# A helical minibinder against a Paenibacillus nucleoside-diphosphate sugar epimerase

The binder covered a long, mostly helical surface of a nucleoside-diphosphate sugar epimerase from Paenibacillus. Leucines and a loop phenylalanine made one end of this surface hydrophobic, the middle mixed acidic, polar and nonpolar side chains, and the other end was largely basic.

Target sequence, possibly a single domain of the protein: MQNRSNYESLVESEDTLVNRIETCSETIDAVLQMLFKKDGPIHLPTVREIAAAMHEVQVKLERELLLVRIEKRLTARYMDSKPIVD

Starting binder, 70 residues forming two helices joined by a loop: SDLERLRRQAERQRQAARDGLAVLKELRRFYVANGKDTPESRKILDEIEETLQGFLRFAEELLAILDRLS

This is the structural model for those sequences.
Amino acid sequence: MQNRSNYESLVESEDTLVNRIETCSETIDAVLQMLFKKDGPIHLPTVREIAAAMHEVQVKLERELLLVRIEKRLTARYMDSKPIVD
Amino acid sequence: SDLERLRRQAERQRQAARDGLAVLKELRRFYVANGKDTPESRKILDEIEETLQGFLRFAEELLAILDRLS
Repeated sequence: MQNRSNYESLVESEDTLVNRIETCSETIDAVLQMLFKKDGPIHLPTVREIAAAMHEVQVKLERELLLVRIEKRLTARYMDSKPIVD
Repeated sequence: SDLERLRRQAERQRQAARDGLAVLKELRRFYVANGKDTPESRKILDEIEETLQGFLRFAEELLAILDRLS
């Protein structure tokens, strides 16, 4: 029962992380698109800071996603009572 | 499978980085055409490019690791 609840929580975490990573990618693209304005008041150094910050968030989220997927797989194997050794 | 999903995610990241670098190339041309290309703006665009190239390298390294596991 507790392992099944943990597995479901990991699936929810996985789905959220995927959405967060995609949001970072879309935000970077949207911010770069703002720079295509002749008379726009967009502050270029601020765009650089946003892009760098989103990149660092995205790297962290990718690491977390990897760990969640590993733990999800191990939890599933334990629930099946037959760990895969390879 | 989990490995296939991780690979597809890394491929999407690689493509997003490549697309961003293509946008940046167009942006440099736009800056020249519109009188926005200065040594300062160019340096900042170079820094944005370095960020995107680091992102591309991260995705490529992940894909290389996944290839060795499969």

All structures and changes in binding were computed, and none was measured at the bench. Each mutant carried one or two swaps in the binder and was compared with the incumbent, the best design up to that point.

## The central helices and their flanks

The first mutant combined G20R and T51I. On helix 1, G20 had only grazed target L32, while T51 on helix 2 had rested against target H55. The pair was predicted to strengthen binding greatly and became the incumbent. R20 lay across target I28 and L32, hydrogen-bonded to target S25 and formed a salt bridge with target D29. I51 packed against target R48, A51 and A52. Arginine probably filled space that glycine had left empty, and isoleucine suited a nonpolar patch, but their contributions were not separated.

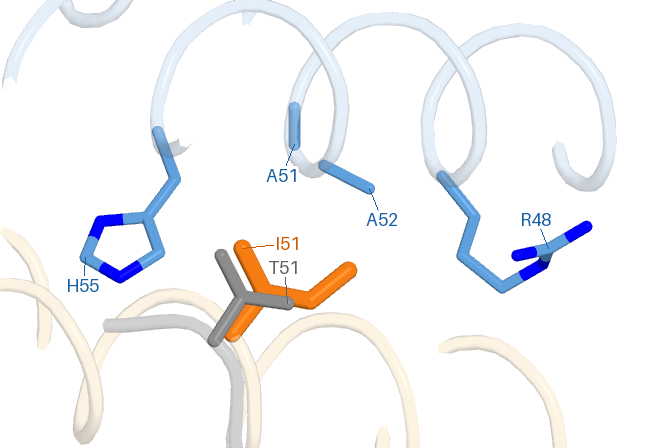
T51I beside target R48, A51, A52 and H55, with the old side chain gray, the new one orange and target residues blue. Throughout, dashed lines are the polar contacts of just the one model drawn; the description keeps to bonds found in a majority of the models.

L27V shortened a helix 1 side chain that sat against target L35 and F36. The score was essentially unchanged, and the incumbent stayed. Valine reached both partners, so a smaller hydrophobic residue apparently sufficed.

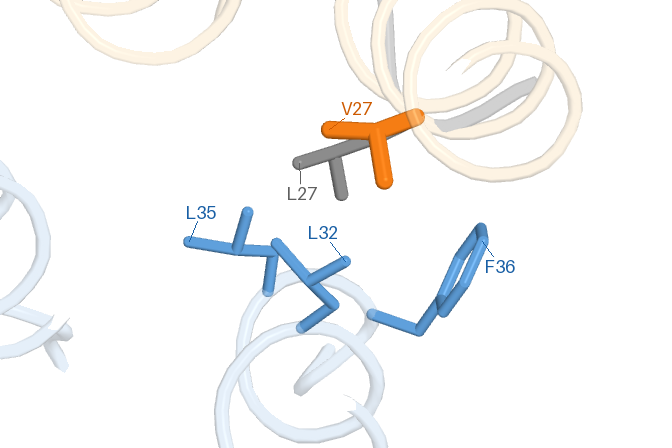
L27V with target L32, L35 and F36.

Q13M and F55M replaced a helix 1 glutamine hydrogen-bonded to target Q58 and a helix 2 ring lying on target H55 and Q58. The modelled interface deteriorated, and neither swap was kept. M13 leaned on target E62, while M55 hardly reached the ring's former partners. The cost could have come from trading a hydrogen bond for a nonpolar group beside an acid, from looser packing at 55, or from both.

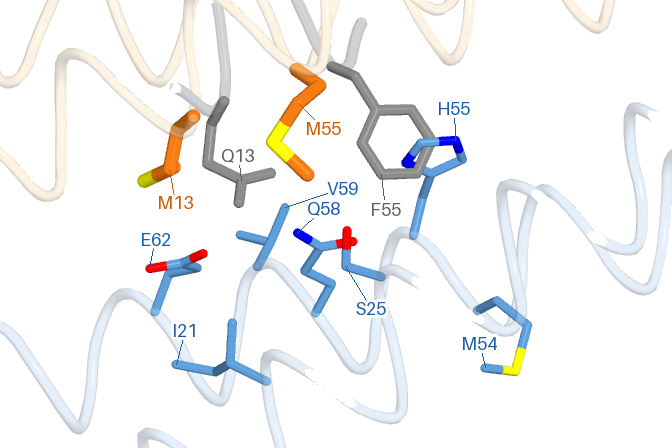
F55M and Q13M among target residues including I21, H55, Q58 and E62.

## The basic end and the rim of the site

L6A trimmed a leucine near the start of helix 1 that contacted target L66 and R69. This mutant was predicted to bind better and became the incumbent. Alanine barely met those residues, but binder D2 gained packing against target R69 and K72 and a hydrogen bond to the backbone of target R73. Removing bulk may have let this end of the helix settle more comfortably.

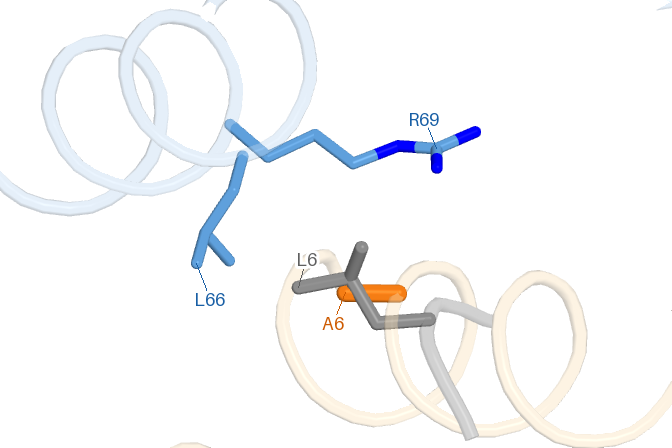
L6A with target L66 and R69.

On helix 2, E47K reversed a charge paired with target R48, and L66H replaced a leucine that brushed the target's own L66. The calculation showed no clear preference, so the incumbent stood. K47 still packed against target R48 without the salt bridge, and H66 remained peripheral. The ion pair seemed to contribute little, as is common near solvent.

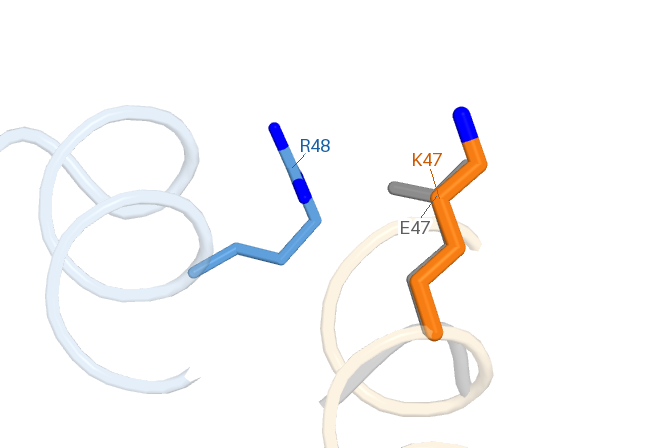
E47K beside target R48.

F58A removed a helix 2 ring that covered target V59, E62 and R63, while L66I altered the light contact with target L66. Predicted binding held level, and the swaps were set aside. A58 only skimmed target V59, whereas I66 packed against target L66, and binder Q9 and Q13 picked up contacts with target E62. Either the ring was dispensable or these gains offset its loss.

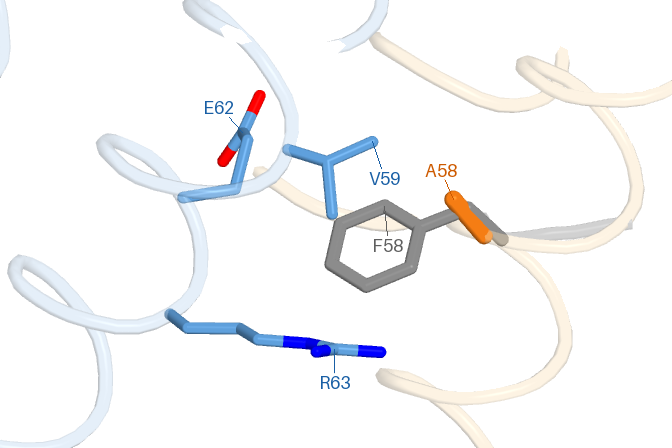
F58A with target V59, E62 and R63.

Q9R changed a helix 1 residue resting on target L65, and I44Q changed a helix 2 residue touching target L44, P45 and R48. The mutant scored about the same as the incumbent and was not adopted. R9 formed salt bridges with target E22 and E62, and Q44 hydrogen-bonded to target R48 while keeping its other partners. The new polar contacts may only have repaid the cost of removing water from those groups.

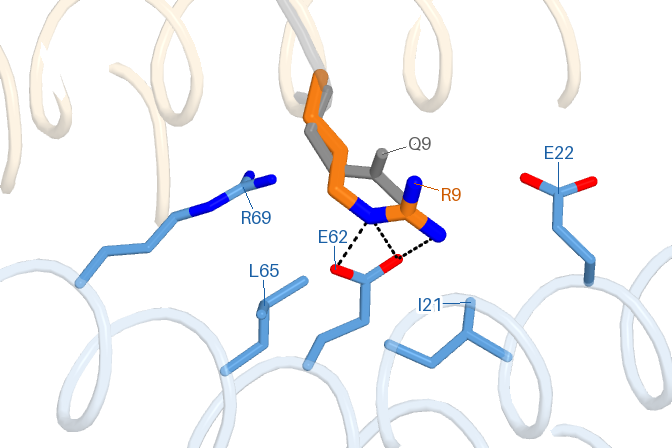
Q9R with target I21, E22, E62, L65 and R69.

R5K and E26P both fell on helix 1. R5 had formed a salt bridge with target E14, close to the like charges of target R69 and K72, and E26 had lain against target F36. The modelled interface was no better or worse, leaving the incumbent in place. K5 lost the bridge but packed against target R69, and P26 scarcely reached target F36. Proline usually strains a helix, and the contacts did not explain why it was tolerated.

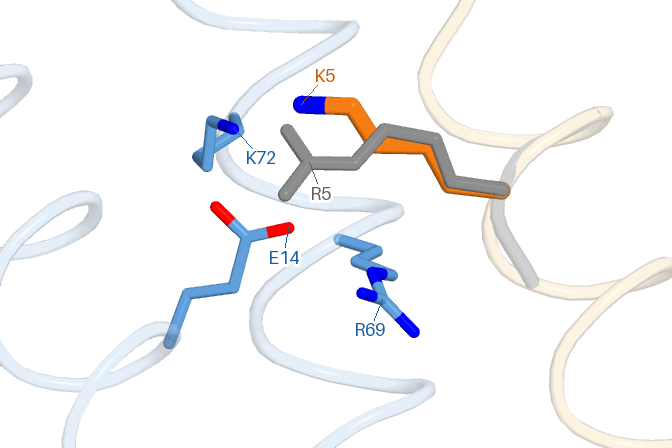
R5K with target E14, R69 and K72.

## The hydrophobic patch and the target loop

L27V was tried again, now alongside the retained A6, at the leucine touching target L35 and F36. It was neutral by the score, and leucine stayed. Valine again held both contacts, suggesting that this patch did not need leucine's full reach.

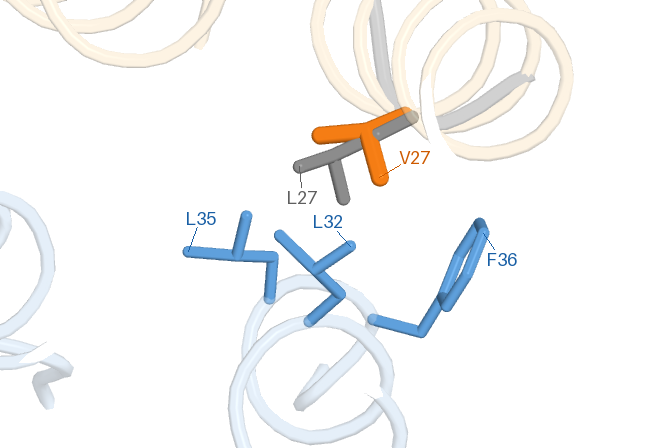
L27V against target L32, L35 and F36.

F30H replaced a ring late in helix 1 that spanned target F36, K37 and K38. Predicted binding hardly moved, and the swap was not kept. Histidine packed only against target F36 but also hydrogen-bonded to its backbone, which may have compensated for the narrower coverage.

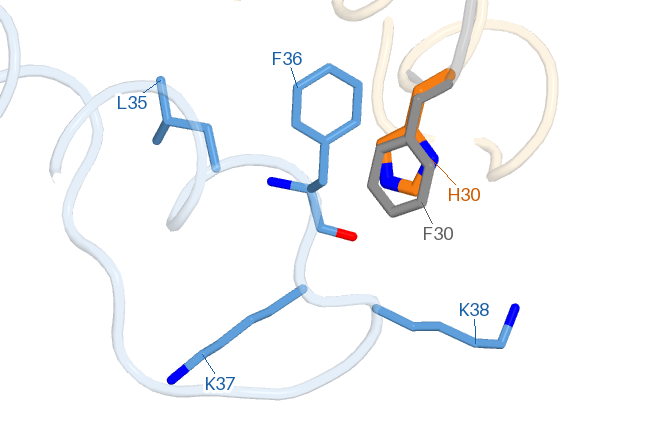
F30H with target L35, F36, K37 and K38.

K36M changed the binder loop residue hydrogen-bonded to the backbone of target K37, and E47N removed the charge paired with target R48. The calculation rated the mutant level with the incumbent, which remained. M36 made only glancing contact with the target loop, and N47 still lay against target R48. Neither lost polar interaction appeared essential.

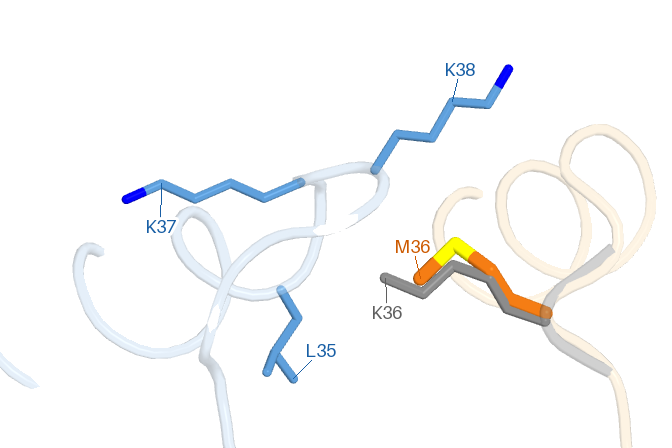
K36M near target L35, K37 and K38.

R20V and F30K came together. R20 had engaged target S25, I28, D29 and L32, and F30 had covered target F36 through K38. The mutant was predicted to bind far worse and was dropped. V20 touched target D29 and L32 but lost the salt bridge, the hydrogen bond and the reach to target I28. K30 kept contact with target F36 and hydrogen-bonded to the loop's backbone. Since position 30 had tolerated histidine, losing arginine was the likelier cause, although lysine was never tested alone.

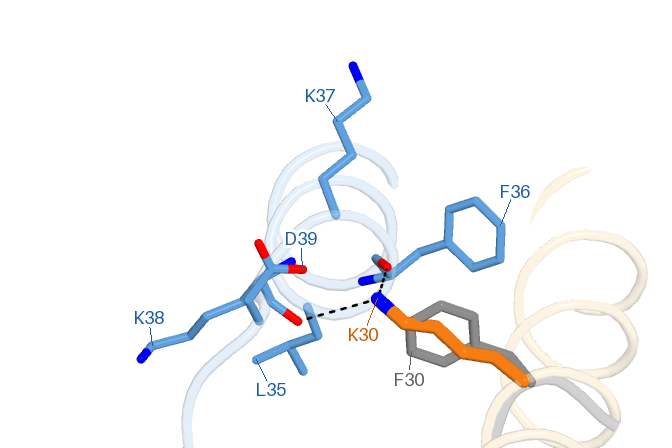
F30K with target L35, F36, K37, K38 and D39.

## The helix 2 face and the two ends

L27V, at the contact with target L35 and F36, was paired with F55Y, at the ring touching target I28, H55 and Q58. The score was much the same, and the incumbent held. Valine kept its partners, while tyrosine added hydrogen bonds to the backbone of target A51 and H55 but no longer packed against target Q58. This looked like an even trade.

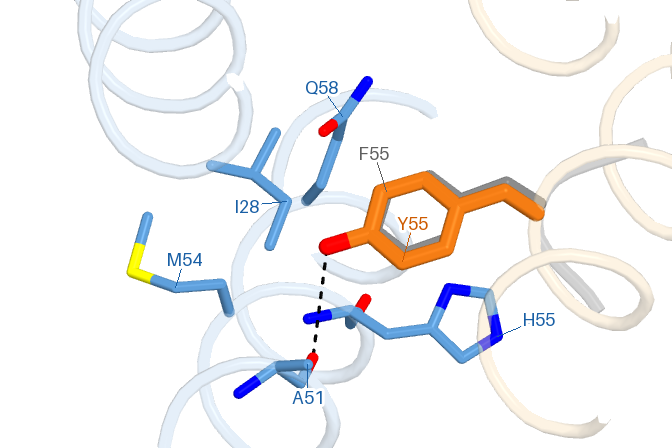
F55Y with target I28, A51, M54, H55 and Q58.

D2E lengthened the acid at the tip of helix 1, which contacted target R69, paired with target K72 and hydrogen-bonded to the backbone of target R73. Binding was predicted to stay about level, so D2 remained. Glutamate kept the salt bridge and exchanged the hydrogen bond for packing. Either acid seemed to suit this basic cluster.

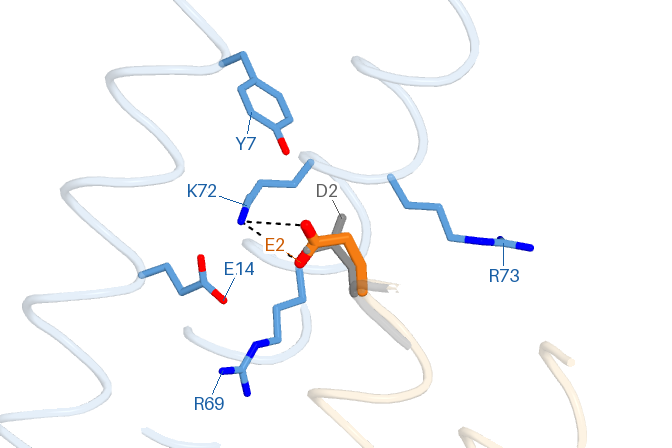
D2E with target Y7, E14, R69, K72 and R73.

V23S and I44D made two hydrophobic positions polar, one on helix 1 against target F36 and one on helix 2 against target L44, P45 and R48. The calculation was indifferent, and neither was carried forward. S23 barely reached target F36, and D44 kept target L44 and P45 without forming a salt bridge to target R48. Both positions were probably exposed enough to accept polar groups.

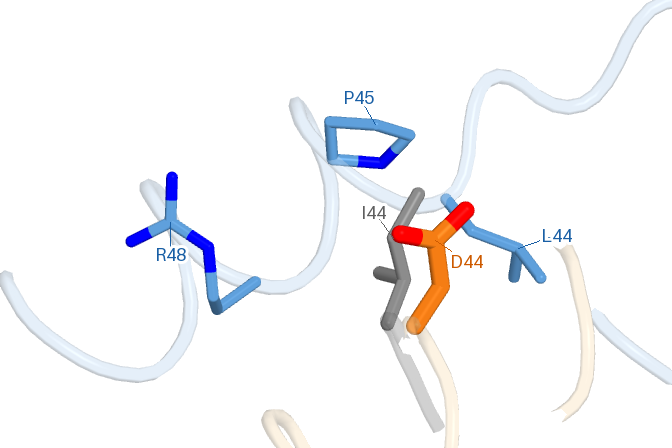
I44D with target L44, P45 and R48.

I48V and F55Q altered helix 2 where I48 met target R48 and F55 met target I28, H55 and Q58. The modelled interface was about as good as before, and the incumbent was retained. V48 kept its partner, while Q55 packed only against target H55. New contacts from binder Q9, Q13 and R20 may have made up for the missing ring.

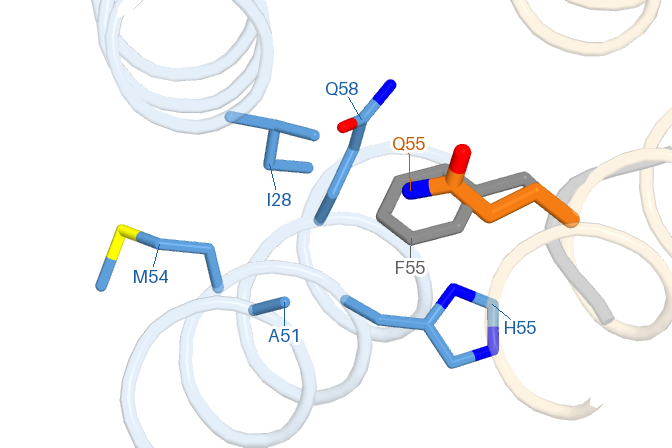
F55Q with target I28, A51, M54, H55 and Q58.

Y31R, late in helix 1, and L66F, late in helix 2, changed lightly engaged residues. Y31 had brushed target L35 and L44, and binder L66 had brushed target L66. The pair was disfavored by the calculation and discarded. R31 barely met target L44, F66 packed against target L66, and binder D2 lost packing at the basic end. That loss had also occurred in a neutral mutant, so the contacts offered no clear explanation.

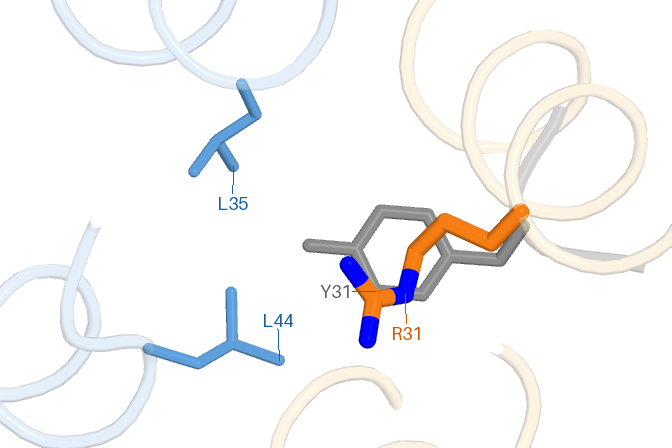
Y31R near target L35 and L44.

Q13A removed the hydrogen bond to target Q58, and I48M put a longer, unbranched side chain at the contact with target R48. The mutant was superior by the score and became the incumbent. M48 kept that contact and also reached target L35. A13 only grazed target E62, which now hydrogen-bonded to binder Q9, and binder R5 gained contacts with target R69. Methionine's reach into the hydrophobic patch and reduced bulk at 13 were both plausible causes, but neither was isolated.

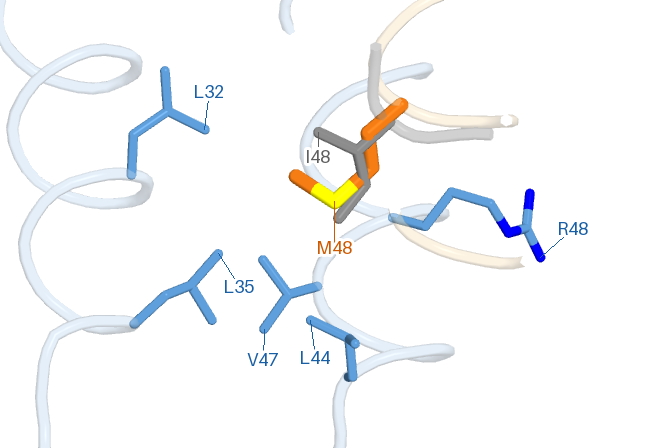
I48M with target L32, L35, L44, V47 and R48.

R5D reversed the charge of a residue that paired with target E14 and contacted target R69, while A13K enlarged the alanine near target E62. The swaps were predicted to weaken binding and were not kept. K13 formed a salt bridge with target E62, but D5 had no steady partner, and binder D2 lost its packing against target R69 and K72. The start of helix 1 had probably loosened, through the loss of arginine, renewed bulk at 13, or both.

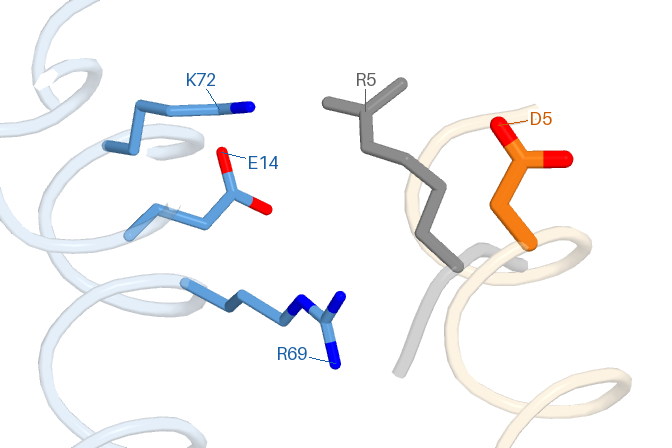
R5D with target E14, R69 and K72.

## The whole interface

The best design overall carried L6A, Q13A, G20R, I48M and T51I. It was predicted to bind far better than the start, and its interface was modelled with confidence.

Its sequence: SDLERARRQAERARQAARDRLAVLKELRRFYVANGKDTPESRKILDEMEEILQGFLRFAEELLAILDRLS

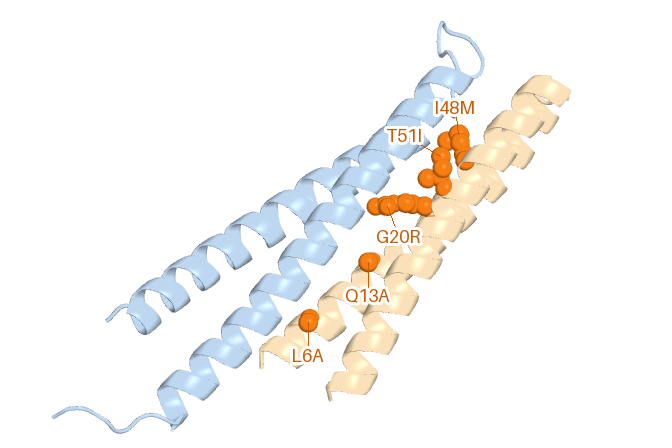
The final complex, with the target pale blue, the binder pale orange and side chains that differ from the start as orange spheres.

At the center of the site, the predictions favored arginine at binder position 20, with its stem on target I28 and L32 and its charged tip paired with target D29. In the final model it also hydrogen-bonded to target S25, H55 and Q58. They favored hydrophobic residues along helix 2 as well, with methionine at 48 reaching target L35 and isoleucine at 51 against target A52 and H55, though each of these gains came from a paired swap. At the basic end, the preferred arrangement was alanine at 6, an acid at 2 and a positive residue at 5. Leucine or valine at 27 served equally against target L35 and F36.

Binder positions 44, 47 and 58 tolerated substantial changes, and extra salt bridges to target E62 came with no net predicted gain. The combinations to avoid were valine at 20 with lysine at 30 above all, then methionines at 13 and 55, aspartate at 5 with lysine at 13, and arginine at 31 with phenylalanine at 66. Overall, the calculation favored long side chains at 20 and 48, where there seemed to be room to fill, and small ones at 6 and 13.